Design review of a minibinder against a DUF4269 domain-containing protein

The target was a DUF4269 domain-containing protein from Marinifilaceae.

Target sequence: MKTHTRFENIDYLKNGNEKQQRAYNLLTRCRVLEKLSPFDPILVGTIPINIDIESSDLDIICYCEDRDHFKKLLTAEFGHLIGFRIWATVDRPTQDTFAYFIMDGFVVEIVGKNIPTKKQVAYRNMIIENKLINQRGEAFRKRIVDLKHKGYKTEPAFRMELGLQGNSYNALLGLESEMS

Starting binder sequence: MKMSEKDRKLAEKLDKAFDAFVDFQENSDDPEKIAKVADIMDGEDLSGSFLDALRDINVALNQ

Modelled complex:
Amino acid sequence: MKTHTRFENIDYLKNGNEKQQRAYNLLTRCRVLEKLSPFDPILVGTIPINIDIESSDLDIICYCEDRDHFKKLLTAEFGHLIGFRIWATVDRPTQDTFAYFIMDGFVVEIVGKNIPTKKQVAYRNMIIENKLINQRGEAFRKRIVDLKHKGYKTEPAFRMELGLQGNSYNALLGLESEMS
Amino acid sequence: MKMSEKDRKLAEKLDKAFDAFVDFQENSDDPEKIAKVADIMDGEDLSGSFLDALRDINVALNQ
């Protein structure tokens, strides 16, 4: 199965690691992605690709052209949940809208941009990271997780393990064409 | 749905971080901190997580 078709839904979480299974059950029971269906939601981050740690959040990216509609939907569907906050940037090129809340010990974050979800950097990075894990095997995956336990963010951990020089935050995107 | 004490404490921690960010955005004129916060916010696009940015901003503002 090609990597990017794998993440079109969350079925791959059902029989995954313990946190992946908890995420599957929560997102399904609460119909989180179903409620976001008008906005092409995709679960991204570390949990989908089995490099999660205990503090890993549920990160959902969305595509929205109408920020007011998106904000109203987020508030209507999730505004009653513990910790709910919503914020919209106005001075950034991407003009993000984001909300977060807490469910069953997960911090859930939803970010909407006026960029199709499969073109957002967060998705593309996850696809690259997943391909690297699959190509390099379980020992590589465990070394990434070990670095994250030491406090490294995900992208730096991959750069360190690959021996990539420099501090470019987008260094992994340079690999995208080589991994098709 | 019953709220757990763990969830309540997590919400309180996030609320403090969020409120500190909003207060900084509204009230600060410190150019060094403004530049640092802007750099952290530019990194948010790669993670897909504004919450990661908020956590880093809180660390930066308390230095």

All structures and outcomes here are model predictions, and none was checked by experiment.

The binder mutation F50→P made no appreciable difference to predicted binding. In the third helix, F50 had rested against target W87 and F98 and made a backbone hydrogen bond to target E109. Proline, which has no backbone NH, lost that bond and the W87 contact, but kept F98 and reached target V111, which may have compensated.

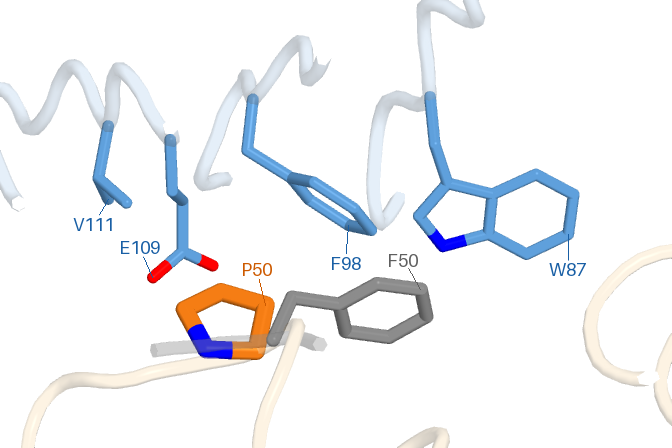
F50→P near target W87, F98, E109 and V111, with the old side chain in gray, the new one in orange and target residues in blue. Each close-up shows one of several predicted models, with close polar atoms joined by dashes; a bond that most other predictions lack is treated as absent in the text.

The F50→Y mutant was a better predicted binder and became the working design. Tyrosine retained the F98 contact and the backbone bond to E109, and left W87 for target T89, D96 and V111. It also hydrogen-bonded to target R92 and D96, suggesting that this site rewarded a ring with a polar tip.

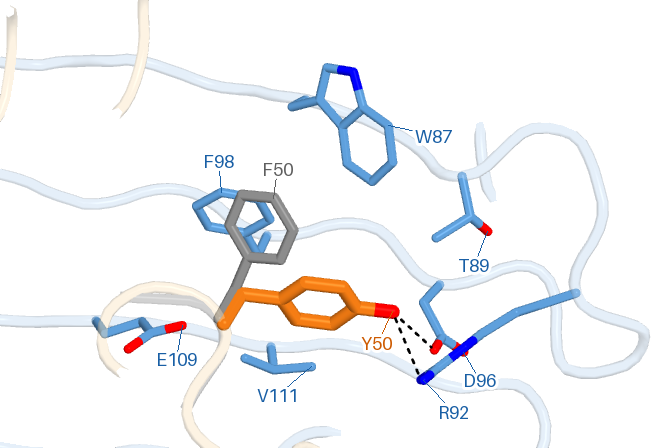
F50→Y amid target W87, T89, R92, D96, F98, E109 and V111.

Together, F18→A and V22→L in the first helix left the ranking about level. Alanine still touched target R85 and W87 but lost the ring's contacts with target F98 and Y100. Leucine settled against W87, which valine had only grazed, so a gain may have masked a loss.

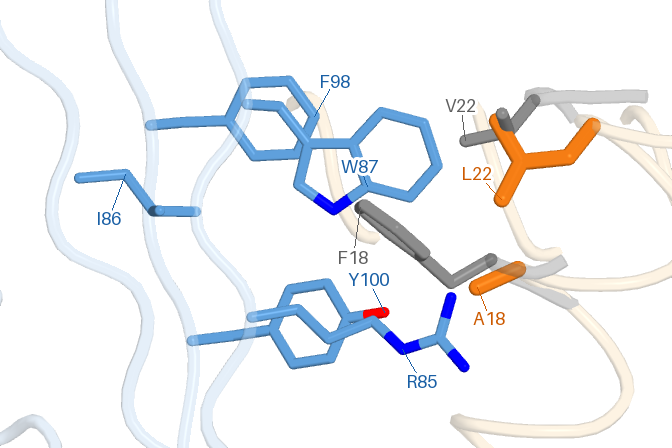
F18→A and V22→L beside target R85, W87, F98 and Y100.

Pairing L10→M with D45→A also had a neutral predicted effect. Methionine lay against target I102 and G105, as leucine had. In the second helix, alanine gave up the salt bridges to target R92 and K113, though it still touched R92 and made a backbone hydrogen bond to K113. Binder D42 picked up a salt bridge to R92, perhaps standing in for D45.

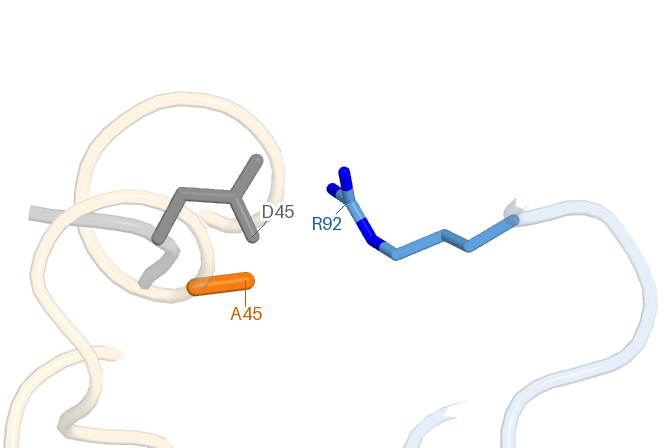
D45→A near target R92, with the old binder laid onto the new pose.

F21→Y ranked alongside the working design. Either ring leaned on target W87 from the first helix, and the added hydroxyl found no hydrogen-bonding partner on the target.

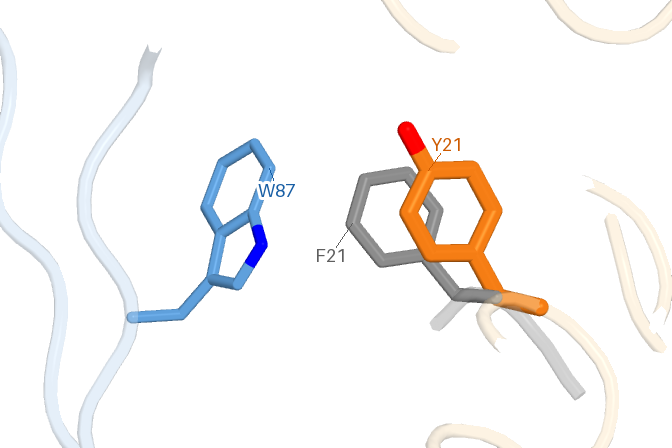
F21→Y next to target W87.

The L10→Y mutant was predicted to bind more weakly. Tyrosine left leucine's site on target I102 and G105, instead touching target V107 and hydrogen-bonding to target D57. The ring was probably too bulky for a spot that had accommodated a flexible methionine.

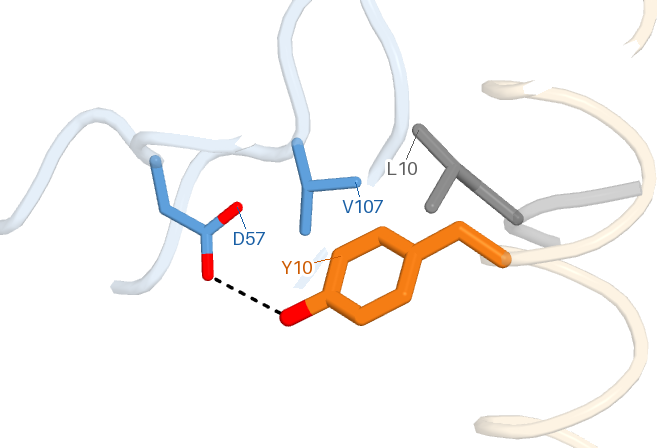
L10→Y with target D57 and V107, the old binder overlaid on the new pose.

With M1→I, predicted binding was essentially unchanged. The binder's terminal methionine had touched target M103, whereas isoleucine made no lasting contact, so this end of the chain appeared to contribute little.

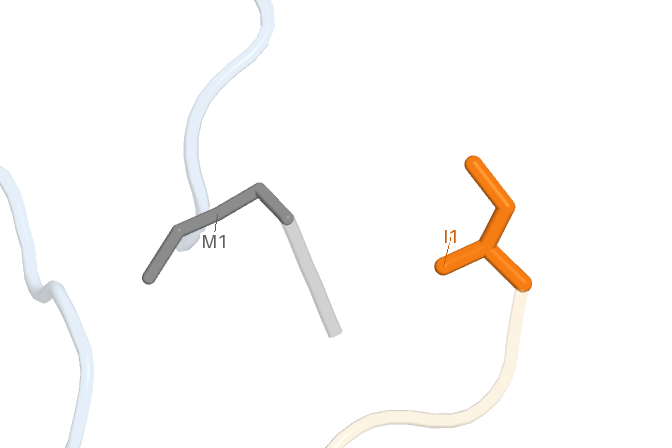
M1→I, with the old binder laid onto the new pose and no target residue near enough to draw.

D15→E likewise left the ranking where it was. Both acids formed a salt bridge from the first helix to target R85. The longer glutamate also lay against the arginine, without evident benefit.

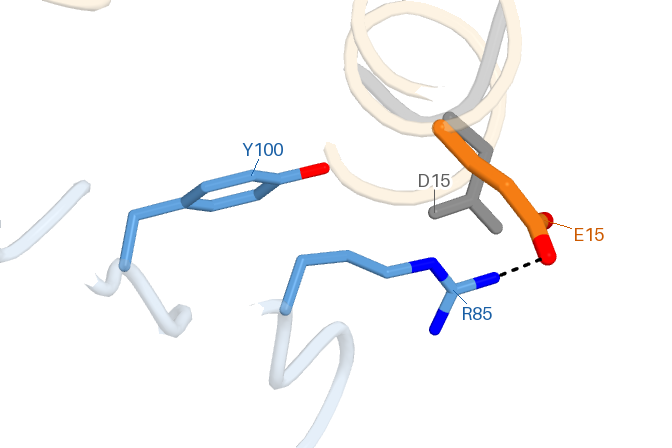
D15→E beside target R85 and Y100.

The combination of F21→K and S47→T ranked lower. The binder adopted a different pose, in which lysine left target W87 for F98 and Y100, hydrogen-bonding to Y100 and pairing with target E109. Residue 47, in the second helix, went from brushing target A122 to brushing target S55, D57, V107 and K153. Neither mutation could be blamed individually.

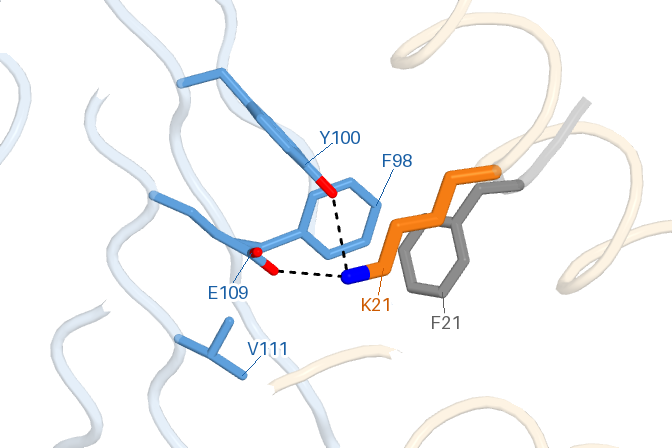
F21→K near target F98, Y100, E109 and V111, with the old binder laid onto the new pose.

S47→A with Y50→Q gave a poorer predicted binder. Alanine gained a contact with target Y169. Glutamine held on to target F98 and the backbone bond to E109, but lost tyrosine's packing on T89, D96 and V111 and its hydrogen bonds to R92 and D96. Those losses were a plausible cause, although S47→A was never tested alone.

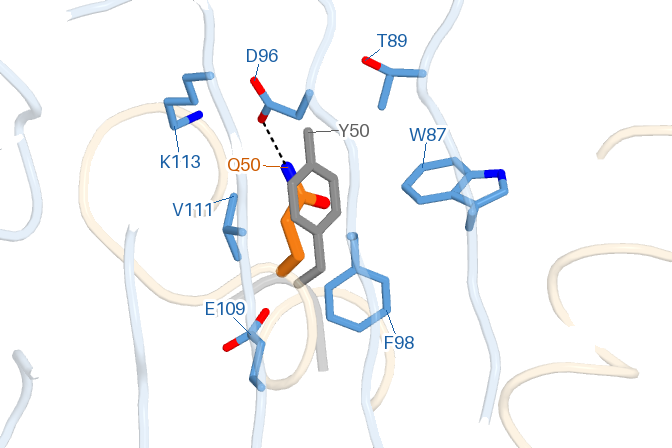
Y50→Q among target W87, T89, D96, F98, E109, V111 and K113.

For L51→E, the predicted effect was strongly negative. In the third helix, leucine had packed against target Y100 and E109, with a backbone hydrogen bond to the latter. The mutant could not be placed reliably on the target, probably because it brought a negative charge into a snug site next to E109.

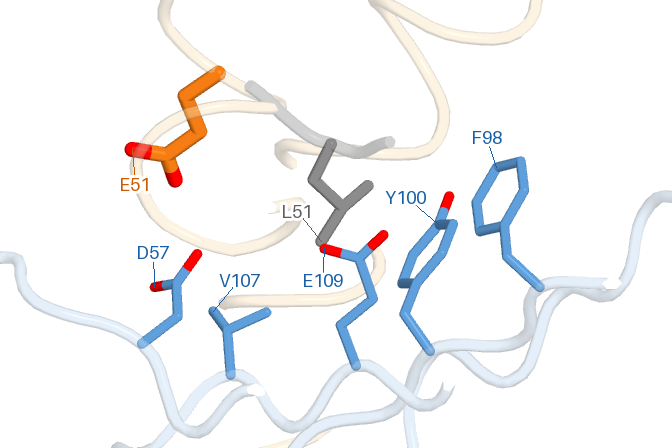
L51→E, laid onto the earlier design's pose, near target D57, F98, Y100, V107 and E109.

The S49→A mutant ranked far lower. Serine, in the loop before the third helix, had hydrogen-bonded to target E109, and the mutant had no trustworthy docked structure. Since alanine lacks only the hydroxyl, that bond likely helped anchor the loop.

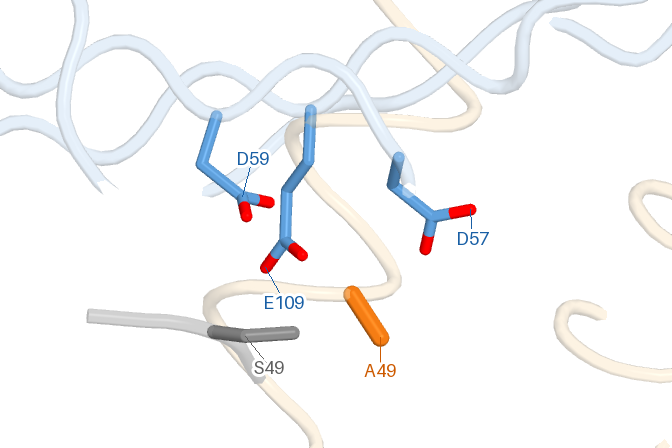
S49→A, laid onto the earlier design's pose, beside target D57, D59 and E109.

L51→F was predicted to bind much more weakly. Phenylalanine only skimmed target D57 and E109, losing both the packing on target Y100 and the backbone bond to E109. Hydrophobicity alone was apparently insufficient, and the ring seemed too large to sit where leucine had.

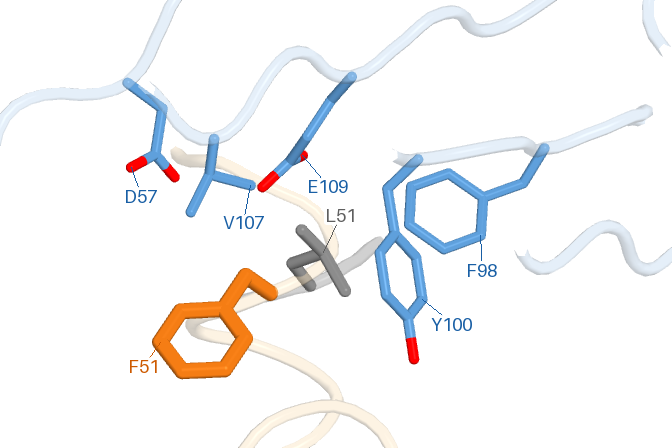
L51→F with target D57, F98, Y100, V107 and E109.

The predicted effect of L10→I with D45→E was positive, and both were carried into the working design. Isoleucine preserved the contacts with target I102 and G105. Glutamate kept the packing on target V121 and the backbone bond with target A122, but dropped the salt bridges to R92 and K113. These contacts did not explain the gain, and neither mutation was tested separately.

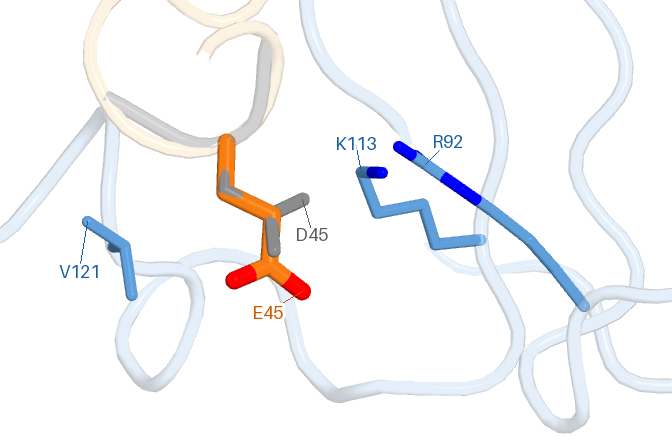
D45→E near target R92, K113 and V121.

L51→V ranked higher still and joined the working design. Valine maintained the contacts with target Y100 and E109, including the backbone bond, while exchanging target F98 for V107. Given the results with glutamate and phenylalanine, a compact nonpolar side chain seemed to fit best.

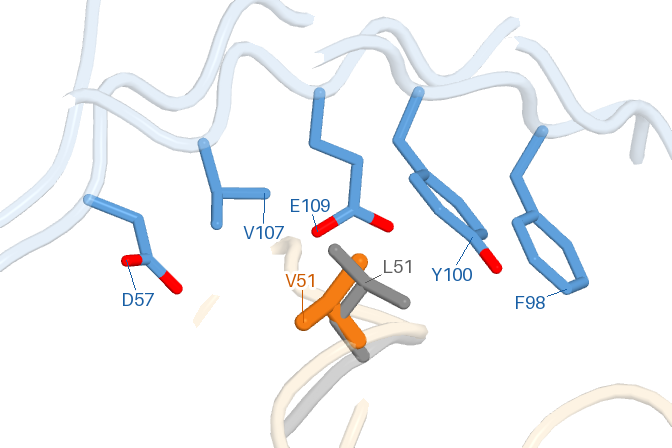
L51→V among target D57, F98, Y100, V107 and E109.

The mutant combining D7→S and V51→D was a far poorer predicted binder. No dependable pose emerged. In the first helix, D7 had touched target I82, I102 and M103 and hydrogen-bonded to the backbone of target D104 and G105, which a shorter serine might not reach. Aspartate at 51 again put an acid by target E109, echoing L51→E, but the two effects could not be separated.

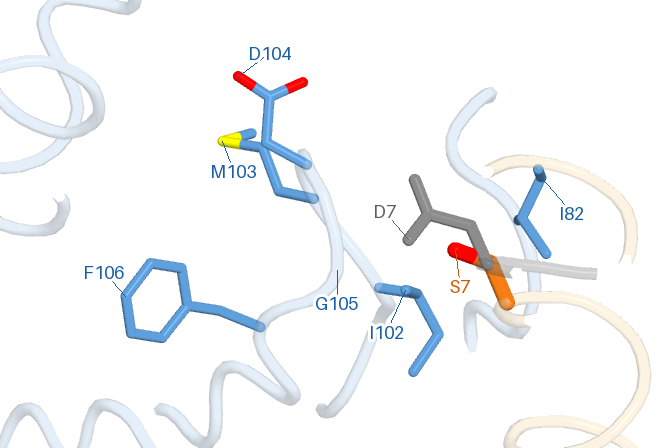
D7→S beside target I82, I102, M103, D104 and G105.

S4→A together with G48→A ranked lower. Residue 4, in the first helix, remained at the fringe of target I82. The loop glycine had sat loosely near target D59, I61, E109, V111 and A122, and alanine now pressed against V111, while binder M41 and E44 lost their bonds to target R92. Crowding of the loop was a possible cause, though G48→A was not isolated.

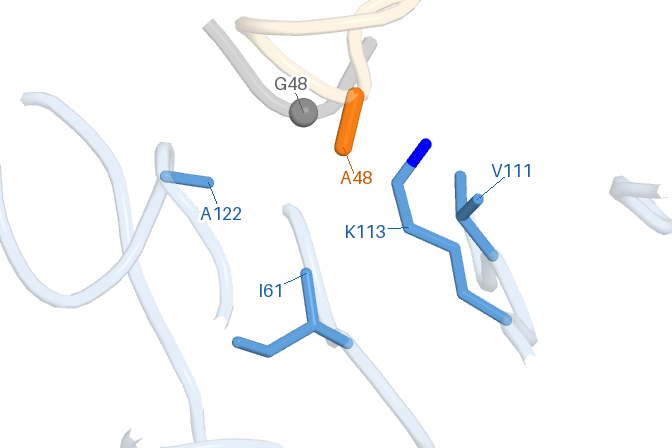
G48→A near target I61, V111, K113 and A122.

The best design overall carried L10→I, D45→E, F50→Y and L51→V. It ranked far above the starting binder and had a confidently predicted interface.

Final binder sequence: MKMSEKDRKIAEKLDKAFDAFVDFQENSDDPEKIAKVADIMDGEELSGSYVDALRDINVALNQ

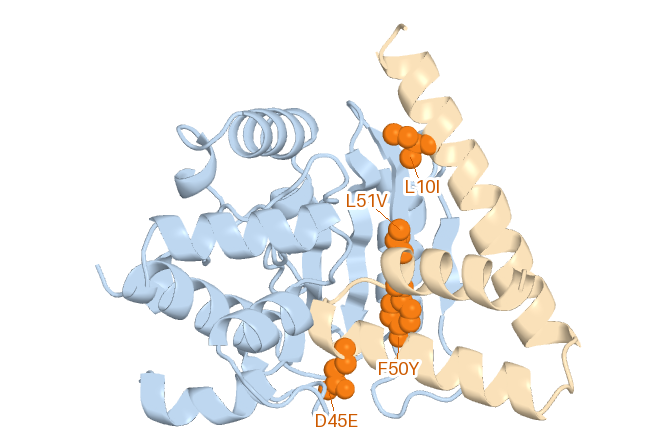
The final complex, with the target in pale blue, the binder in pale orange and side chains that differ from the start as orange spheres.

Against this target, the predictions favored a close fit of binder residues 49 to 51 around target E109. That meant a serine hydroxyl at 49, a tyrosine at 50 to cover target F98 and V111 and bond to R92 and D96, and a compact nonpolar residue such as valine at 51, against target Y100 and V107. Glycine at 48 looked worth keeping, on less direct evidence.

Along the first helix, they favored an aliphatic residue at 10 against target I102, and accepted either acid at 15 for target R85 and either phenylalanine or tyrosine at 21 for target W87. The backbone-binding role of D7 made it prudent to retain, whereas position 1 and the salt bridges from 45 appeared dispensable. The clearest changes to avoid were an acid or a large ring at 51, removal of the hydroxyl at 49, and tyrosine at 10.